Researcher: The target is a HEPN domain-containing protein from Clostridia, possibly just one domain of it: MDEKIITLSKYRLQKAKEDLEAAKLNFENKLFKASINRSYYAIFHGIRAVNAIKQFDSKKHSGVISYFNQNFIHTGIFDKNVYKLITSAYKIREKSDYDDFYIATKEEAEKQLKNAEKFLLIIEEYLNKKVYYDTL

The starting binder is this nanobody: QVQLVESGGGLVQAGGSLRLSCVVSGSISDVSRMGWYRQAPGKQRELVAAIIGDDYILYVDSVKGRFTISKDNAKKTVYLQMNSLKPEDTADYFCNLRDFSRRPEDVWGQGTQVTVSS

The predicted pose of the binder on its target:
Amino acid sequence: MDEKIITLSKYRLQKAKEDLEAAKLNFENKLFKASINRSYYAIFHGIRAVNAIKQFDSKKHSGVISYFNQNFIHTGIFDKNVYKLITSAYKIREKSDYDDFYIATKEEAEKQLKNAEKFLLIIEEYLNKKVYYDTL
Amino acid sequence: QVQLVESGGGLVQAGGSLRLSCVVSGSISDVSRMGWYRQAPGKQRELVAAIIGDDYILYVDSVKGRFTISKDNAKKTVYLQMNSLKPEDTADYFCNLRDFSRRPEDVWGQGTQVTVSS
């Protein structure tokens, strides 16, 4: 596999881990709207880290998510419950960002944070065992 | 071994300013988070401000608009500019660094005392 592709994938995974750290810190400080936002971006950049393997990217979030679903979930690489984590995060982040009446709760922020943690554990395990192993 | 050395604390009158510095020494790779925490007498250590990666900045509500966190990667230094200081800002201020490639991931400085008199 091209070293530039692996380097890009690792860079995006690092960005996803930074977003997860931001989500945790915001949650701990009761900034639930910001935590929900960062939980989504942790998932989104994790998806981009995997899509990099196929040299795919898109300026539209929906295009990034659709490609991942078609090439990594429908193919059986990841369980379909992983897609549910992605769509849940996408929907609540859009509601939080664009619904003037949305009130972010501790319960929803905690759920999205736990989902982002689980997603990145699944993603990192896959990438380390199936993609990055030649660089170890 | 990674070490954090804070400086810039001291005694200042209410309304005054201080600038804290935290110099990172030792071998580091990519720092994921740098931040400032504080601990007042009889209280738990609490977050004040953090930089995550290069561009995500978080402040707790009690310091927003008054404090500014920044870093200089070339000097391996993180700063906390504290303006419009209040007596309630009196505390020991601690620098923190997190590096995902390290165990333990967190490194703490020794602290620098800030005392704000009325």
């Amino acid at each position: 596999m091209d070293e530039k592709i692996i380097t890009l994938s690792k860079y995006r995974l690092q960005k996803a881990k930074e977003d997860l750290e931001a989500a945790k810190l915001n949650f701990e400080n009761k900034l639930f709207k910001a935590s929900i936002n960062r939980s989504y971006y942790a998932i989104f950049h994790g998806i981009r880290a995997v899509n990099a393997i196929k040299q795919f990217d898109s300026k539209k979030h929906s295009g990034v998510i659709s490609y991942f679903n078609q090439n990594f979930i429908h193919t059986g690489i990841f369980d379909k419950n992983v897609y549910k984590l992605i769509t849940s995060a996408y929907k609540i982040r859009e509601k939080s960002d664009y619904d003037d009446f949305y009130i972010a709760t501790k319960e929803e922020a905690e759920k999205q944070l736990k989902n982002a943690e689980k997603f990145l554990l699944i993603i990192e395990e896959y990438l380390n065992k199936k993609v990055y192993y030649d660089t170890l | 071994q990674v070490q954090l050395v804070e400086s810039g604390g001291g005694l200042v009158q209410a309304g005054g300013s201080l600038r804290l510095s935290c110099v990172v020494s030792g071998s580091i790779s990519d720092v994921s988070r740098m931040g400032w925490y504080r601990q007042a007498p009889g209280k738990q250590r609490e977050l004040v401000a953090a930089i995550i990666g290069d561009d995500y900045i978080l402040y707790v509500d009690s310091v927003k608009g008054r404090f500014t966190i920044s870093k200089d990667n070339a000097k391996k230094t993180v700063y906390l500019q504290m303006n419009s200081l209040k007596p309630e800002d009196t505390a020991d201020y601690f620098c923190n660094l997190r590096d995902f490639s390290r165990r333990p991931e967190d490194v703490w400085g020794q602290g620098t005392q800030v005392t704000v008199s009325s």

How does it sit?

Modeller: It lies against a largely helical patch. Numbering runs sequentially along each chain, not by an antibody scheme. The nanobody's Arg33 in CDR1 and Arg98 in CDR3 form salt bridges with target Glu21. CDR2 contributes Ile52, Tyr56 and Leu58, framework Leu47 meets target Leu25 and Asn29, and Phe100 in CDR3 rests on target Lys17. All structures and binding effects here are computed, and none has been checked by experiment.

Researcher: The first trial pairs R33F with G53N. Arg33 bridges to target Glu21, and Gly53 in CDR2 grazes target Glu18. What happens?

Modeller: A large predicted loss, with no reliable placement of the binder. Phenylalanine cannot pair with a carboxylate, and asparagine may crowd Glu18, but their effects cannot be separated.

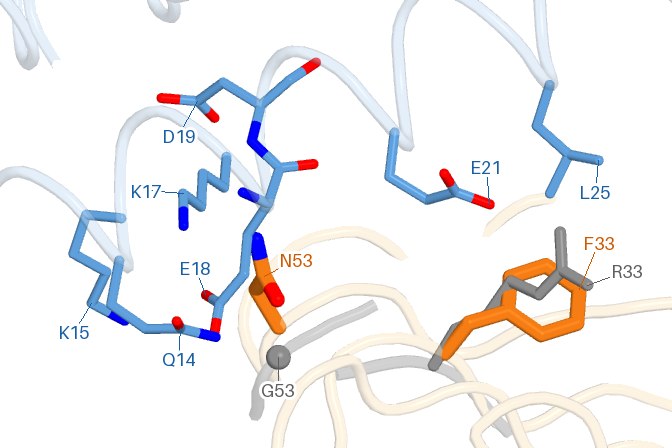
R33F and G53N near target Glu18 and Glu21, overlaid on the earlier pose, with old side chains gray, new ones orange and target residues blue. In every panel, a dashed line is a polar contact in that particular model; a bond that most other predictions lack is treated as absent in the text.

Researcher: What about A50Y? Ala50 in CDR2 just brushes target Leu25.

Modeller: It is inferior by the score, and its pose is uncertain. There is probably too little room for a ring beside Leu25.

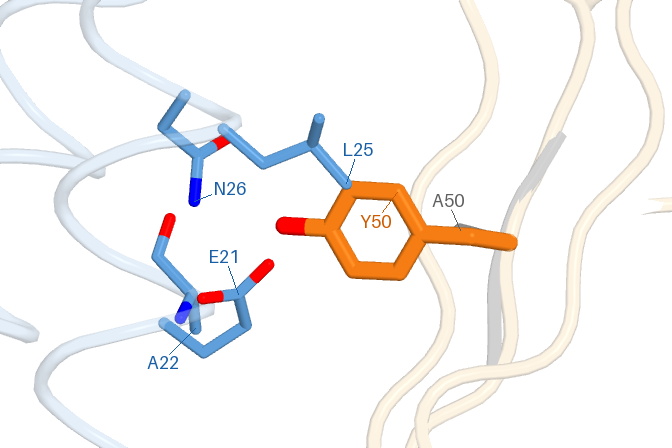
A50Y overlaid on the earlier pose, near target Ala22 and Leu25.

Researcher: And I52W with Y56W? Ile52 lies against target Glu18, Glu21 and Ala22. Tyr56 contacts target Ala22 and Arg38 and hydrogen-bonds to Asn26.

Modeller: This is a much poorer predicted binder, without a dependable pose. Two tryptophans may overfill the space around Ala22, and the tyrosine hydroxyl is gone. Either replacement could be responsible.

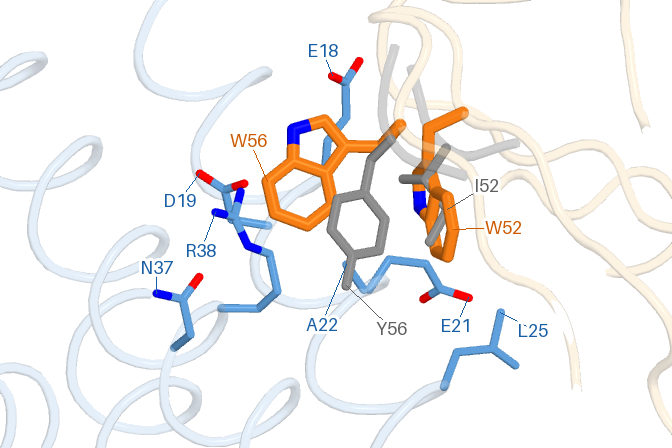
I52W and Y56W overlaid on the earlier pose, near target Glu18, Ala22 and Arg38.

Researcher: How does D30S fare? Asp30 in CDR1 has no consistent target contact.

Modeller: It brings a predicted gain and becomes the current lead. Ser30 only grazes target Gln14, which explains little. Removing a negative charge may help near the target's Glu18 and Glu21.

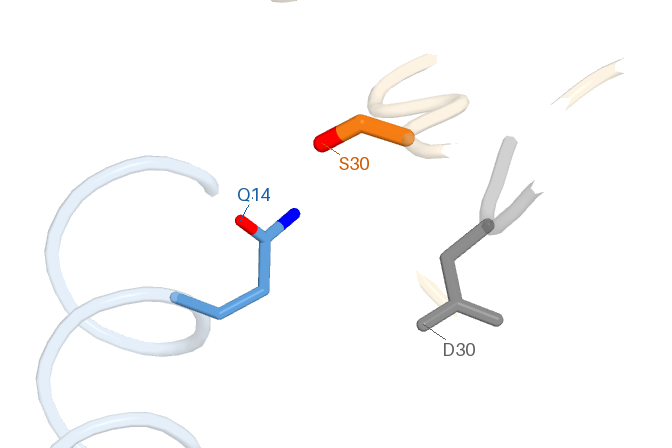
D30S beside target Gln14.

Researcher: Next is A50F with R98Y. Ala50 lightly touches target Leu25, and Arg98 pairs with target Glu21.

Modeller: The pair is far inferior by the score, and no convincing pose emerges. A ring at position 50 may again crowd the interface, while tyrosine cannot supply arginine's positive charge.

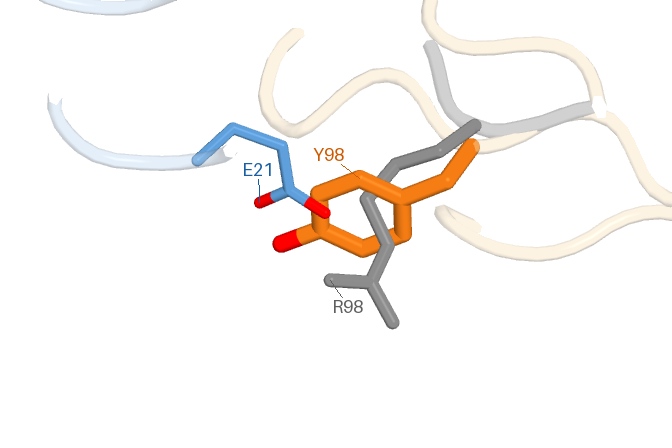
R98Y overlaid on the earlier pose, beside target Glu21.

Researcher: What of S32G with F100L? Ser32 in CDR1 skims target Glu21, and Phe100 leans on target Lys17.

Modeller: That gives a better predicted binder, and both replacements enter the current lead. Gly32 makes no lasting contact, while Leu100 settles against target Glu18 and Glu21. Leucine may fit the carbon stems of those side chains better than a flat ring, though the glycine could also contribute.

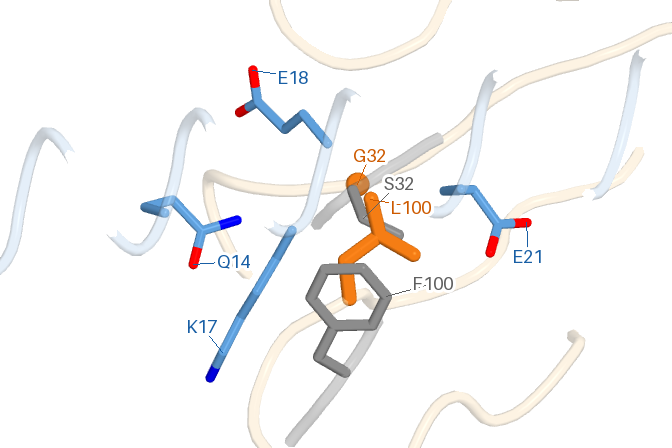
S32G and F100L near target Lys17, Glu18 and Glu21.

Researcher: Now R98H and R102T, both in CDR3. Arg98 bridges to target Glu21, and Arg102 brushes the target's last residue, Leu136.

Modeller: The result is a predicted loss. His98 scarcely reaches Glu21, and Thr102 has no regular contact. Histidine is shorter and mostly neutral, so the missing salt bridge is a plausible cause, though not isolated here.

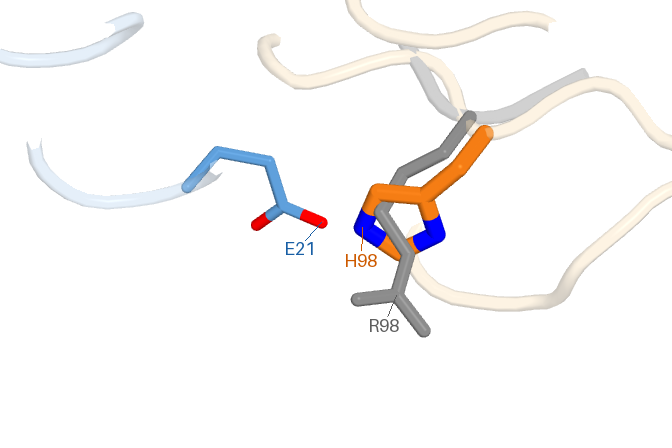
R98H beside target Glu21.

Researcher: Take R33T, L58D and S101Y together. Arg33 pairs with target Glu21 and rests on Leu25. Leu58 covers target Leu25, Asn26 and Leu31, and Ser101 in CDR3 grazes target Lys17.

Modeller: Predicted binding falls sharply, and the binder cannot be placed with confidence. Putting a carboxylate beside two target leucines looks costly, but any of the three replacements could contribute.

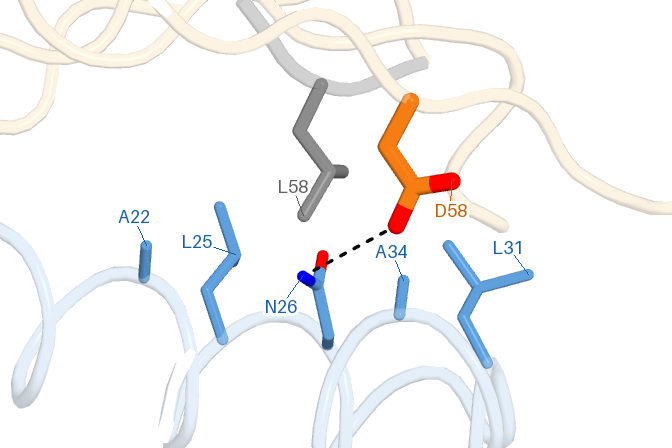
L58D near target Leu25, Asn26 and Leu31.

Researcher: What about R33S, D99S and E105I? Arg33 has those same contacts, while Asp99 and Glu105 in CDR3 make no stable ones.

Modeller: This variant is superior by the score and becomes the current lead. Ser33 sits against target Glu21 and hydrogen-bonds to it, while Ser99 and Ile105 stay off the target. Arg98 adds a salt bridge to target Glu28 and, like Ile52, now contacts target Leu25. Meanwhile Leu47 loses its packing on target Leu25, and Leu58 on target Leu31. The small serine may let its neighbors resettle, and shedding two acidic residues may suit this glutamate-rich face. The credit belongs to the set.

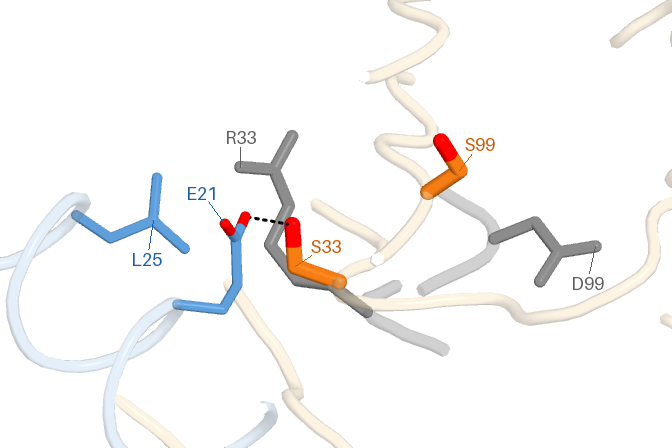
R33S and D99S near target Glu21 and Leu25.

Researcher: And R98Y alone? Arg98 now bridges target Glu21 and Glu28 and lies against Leu25.

Modeller: It causes a large predicted loss and leaves the pose unresolved. A neutral ring cannot replace either salt bridge, which suggests that the charge matters.

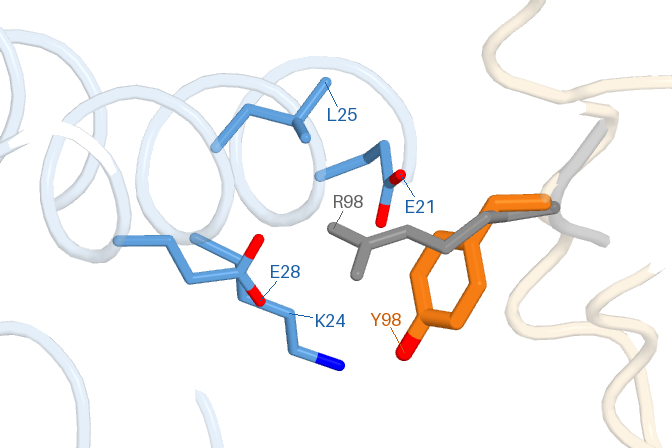
R98Y overlaid on the earlier pose, near target Glu21, Leu25 and Glu28.

Researcher: What does G53A do? Gly53 only just meets target Glu18.

Modeller: It makes a much poorer predicted binder. Ala53 presses against Glu18, and Arg98 loses its packing on target Leu25. Even a methyl group may displace the binder, or the loop may need glycine's backbone freedom. Either would also fit the earlier asparagine result.

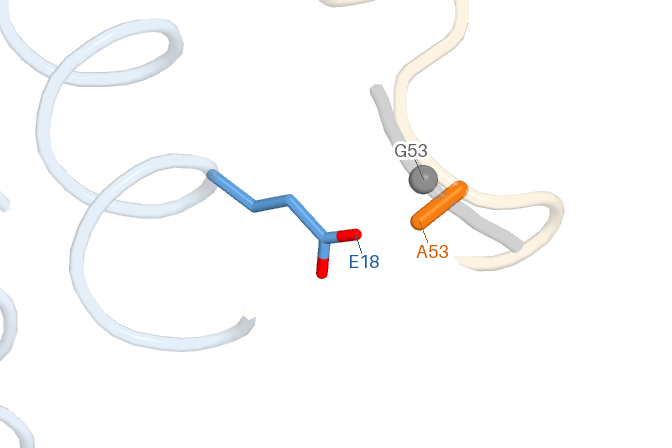
G53A beside target Glu18.

Researcher: Consider S30Q with Y56L. Ser30 brushes target Gln14. Tyr56 rests on target Ala22 and Arg38, with its hydrogen bond to Asn26.

Modeller: They are inferior by the score. Gln30 gains a hydrogen bond to Gln14, but Leu56 contacts target Glu18 instead of tyrosine's partners, and Leu100 loses its packing on Glu18. Giving up the ring and hydroxyl probably outweighs the new bond.

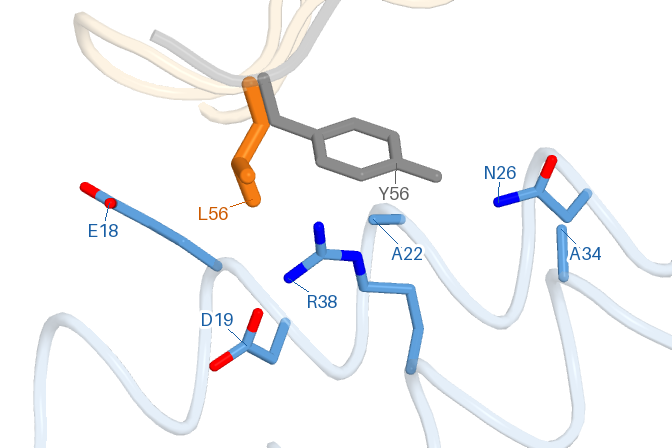
Y56L near target Glu18, Ala22, Asn26 and Arg38.

Researcher: And S33T? Ser33 nestles against target Glu21 and hydrogen-bonds to it.

Modeller: The predicted loss is large. Thr33 lacks that bond and only skims target Glu21 and Leu25. Arg98 also slips from target Leu25, and Arg102 from target Leu121. Since the longer arginine fits here in earlier designs, the trouble may be branching close to the backbone, which could misdirect the hydroxyl.

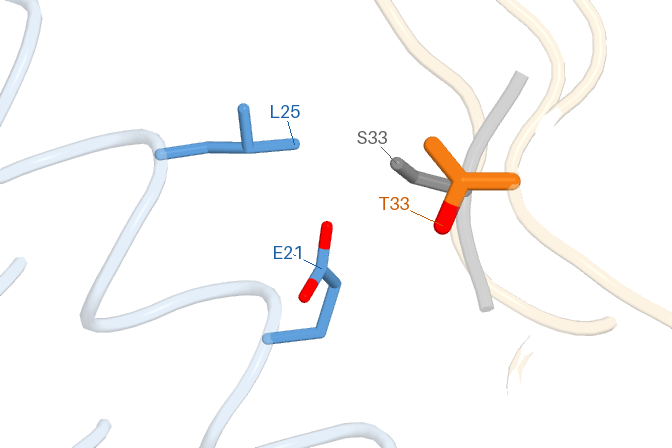
S33T near target Glu21 and Leu25.

Researcher: How about R98N? Arg98 still spans target Glu21 and Glu28 and contacts Leu25.

Modeller: It is far inferior by the score, with no trustworthy pose. Asparagine is polar but short and neutral, so the position seems to need reach and positive charge.

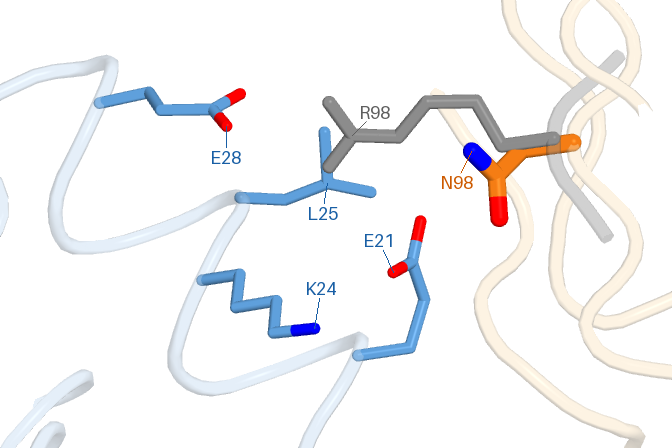
R98N overlaid on the earlier pose, near target Glu21, Leu25 and Glu28.

Researcher: What about L58D by itself? In the current lead, Leu58 touches target Leu25, Asn26 and Leu31 only lightly.

Modeller: A much poorer predicted binder results. Asp58 grazes Asn26 and Leu31 and no longer meets Leu25. The contacts change little, so the cost probably comes from holding a charge against a hydrophobic patch.

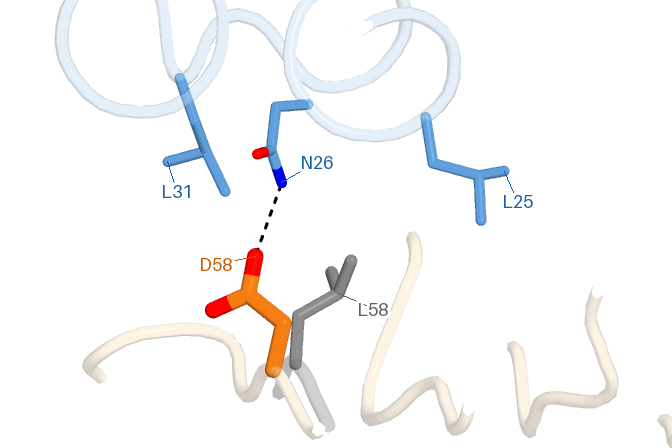
L58D beside target Leu25, Asn26 and Leu31.

Researcher: Then R103P. Arg103 in CDR3 has no persistent target contact.

Modeller: It yields a predicted gain and joins the current lead. Pro103 also stays off the target, and Arg98 loses its packing on target Leu25, so the contacts do not explain it. Proline may stiffen the loop in a useful shape.

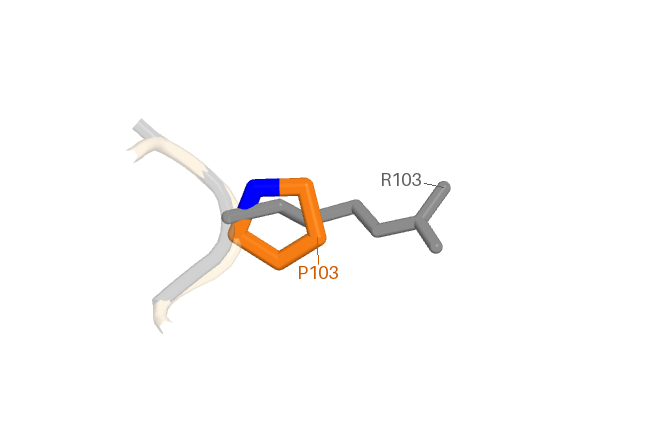
R103P, with no target residue near enough to be drawn.

Researcher: What happens with L100W? Leu100 fits against target Lys17, Glu18 and Glu21.

Modeller: There is a large predicted loss. Trp100 keeps only Lys17, although Arg98 regains its packing on target Leu25. Like the original phenylalanine, this ring seems less able than leucine to settle against both glutamates.

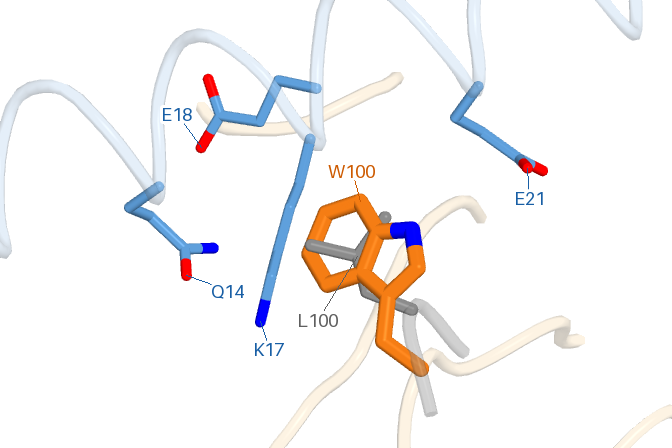
L100W near target Lys17, Glu18 and Glu21.

Researcher: And R98P with L100N? Arg98 pairs with target Glu21 and Glu28, and Leu100 lies against target Lys17, Glu18 and Glu21.

Modeller: The combination is far inferior by the score, and its placement is uncertain. Proline removes the charge and may distort CDR3, while asparagine offers less nonpolar surface. Their shares cannot be separated.

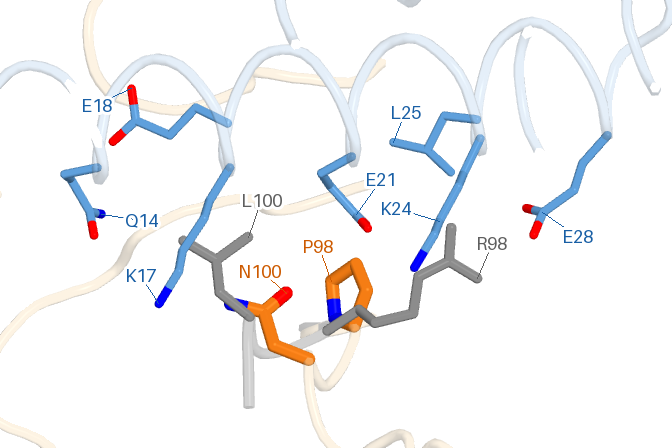
R98P and L100N overlaid on the earlier pose, near target Lys17, Glu18, Glu21 and Glu28.

Researcher: Which design comes out best overall?

Modeller: The current lead, carrying D30S, S32G, R33S, D99S, F100L, R103P and E105I. It is a far better predicted binder than the start, and its interface is modelled with confidence.

Its sequence is: QVQLVESGGGLVQAGGSLRLSCVVSGSISSVGSMGWYRQAPGKQRELVAAIIGDDYILYVDSVKGRFTISKDNAKKTVYLQMNSLKPEDTADYFCNLRSLSRPPIDVWGQGTQVTVSS

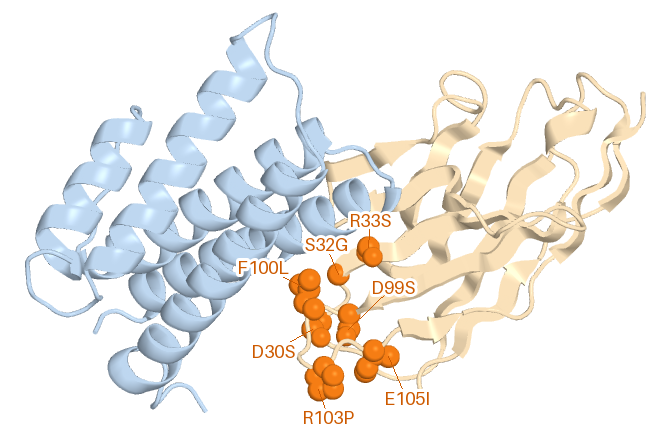
The whole final complex, with the target pale blue, the binder pale orange and side chains that differ from the start as orange spheres.

Researcher: So what does this target want from a binder?

Modeller: The predictions favor a binder organized around target Glu21. Ser33 hydrogen-bonds to it, Arg98 bridges it and target Glu28, and Leu100 covers it along with target Lys17 and Glu18. That suggests a small unbranched hydroxyl, a long positive side chain and a medium aliphatic one, respectively.

In CDR2, they favor keeping Ile52 against target Glu18, Glu21 and Ala22, Tyr56 against Ala22, Asn26 and Arg38, and hydrophobic Leu58 against Leu25 and Leu31. The final model also has Leu47 on target Asn29, Asp55 paired with target Lys15, and Arg102 resting on target Leu121 and paired with Glu124, though no trial isolates these. Away from the contacts, proline at binder position 103 is favored, and fewer acidic residues in CDR1 and CDR3 may help.

The binder features to avoid, by these predictions, are rings at position 50, tryptophan at 100, added bulk at 53, threonine at 33, a negative charge at 58 and the loss of Arg98.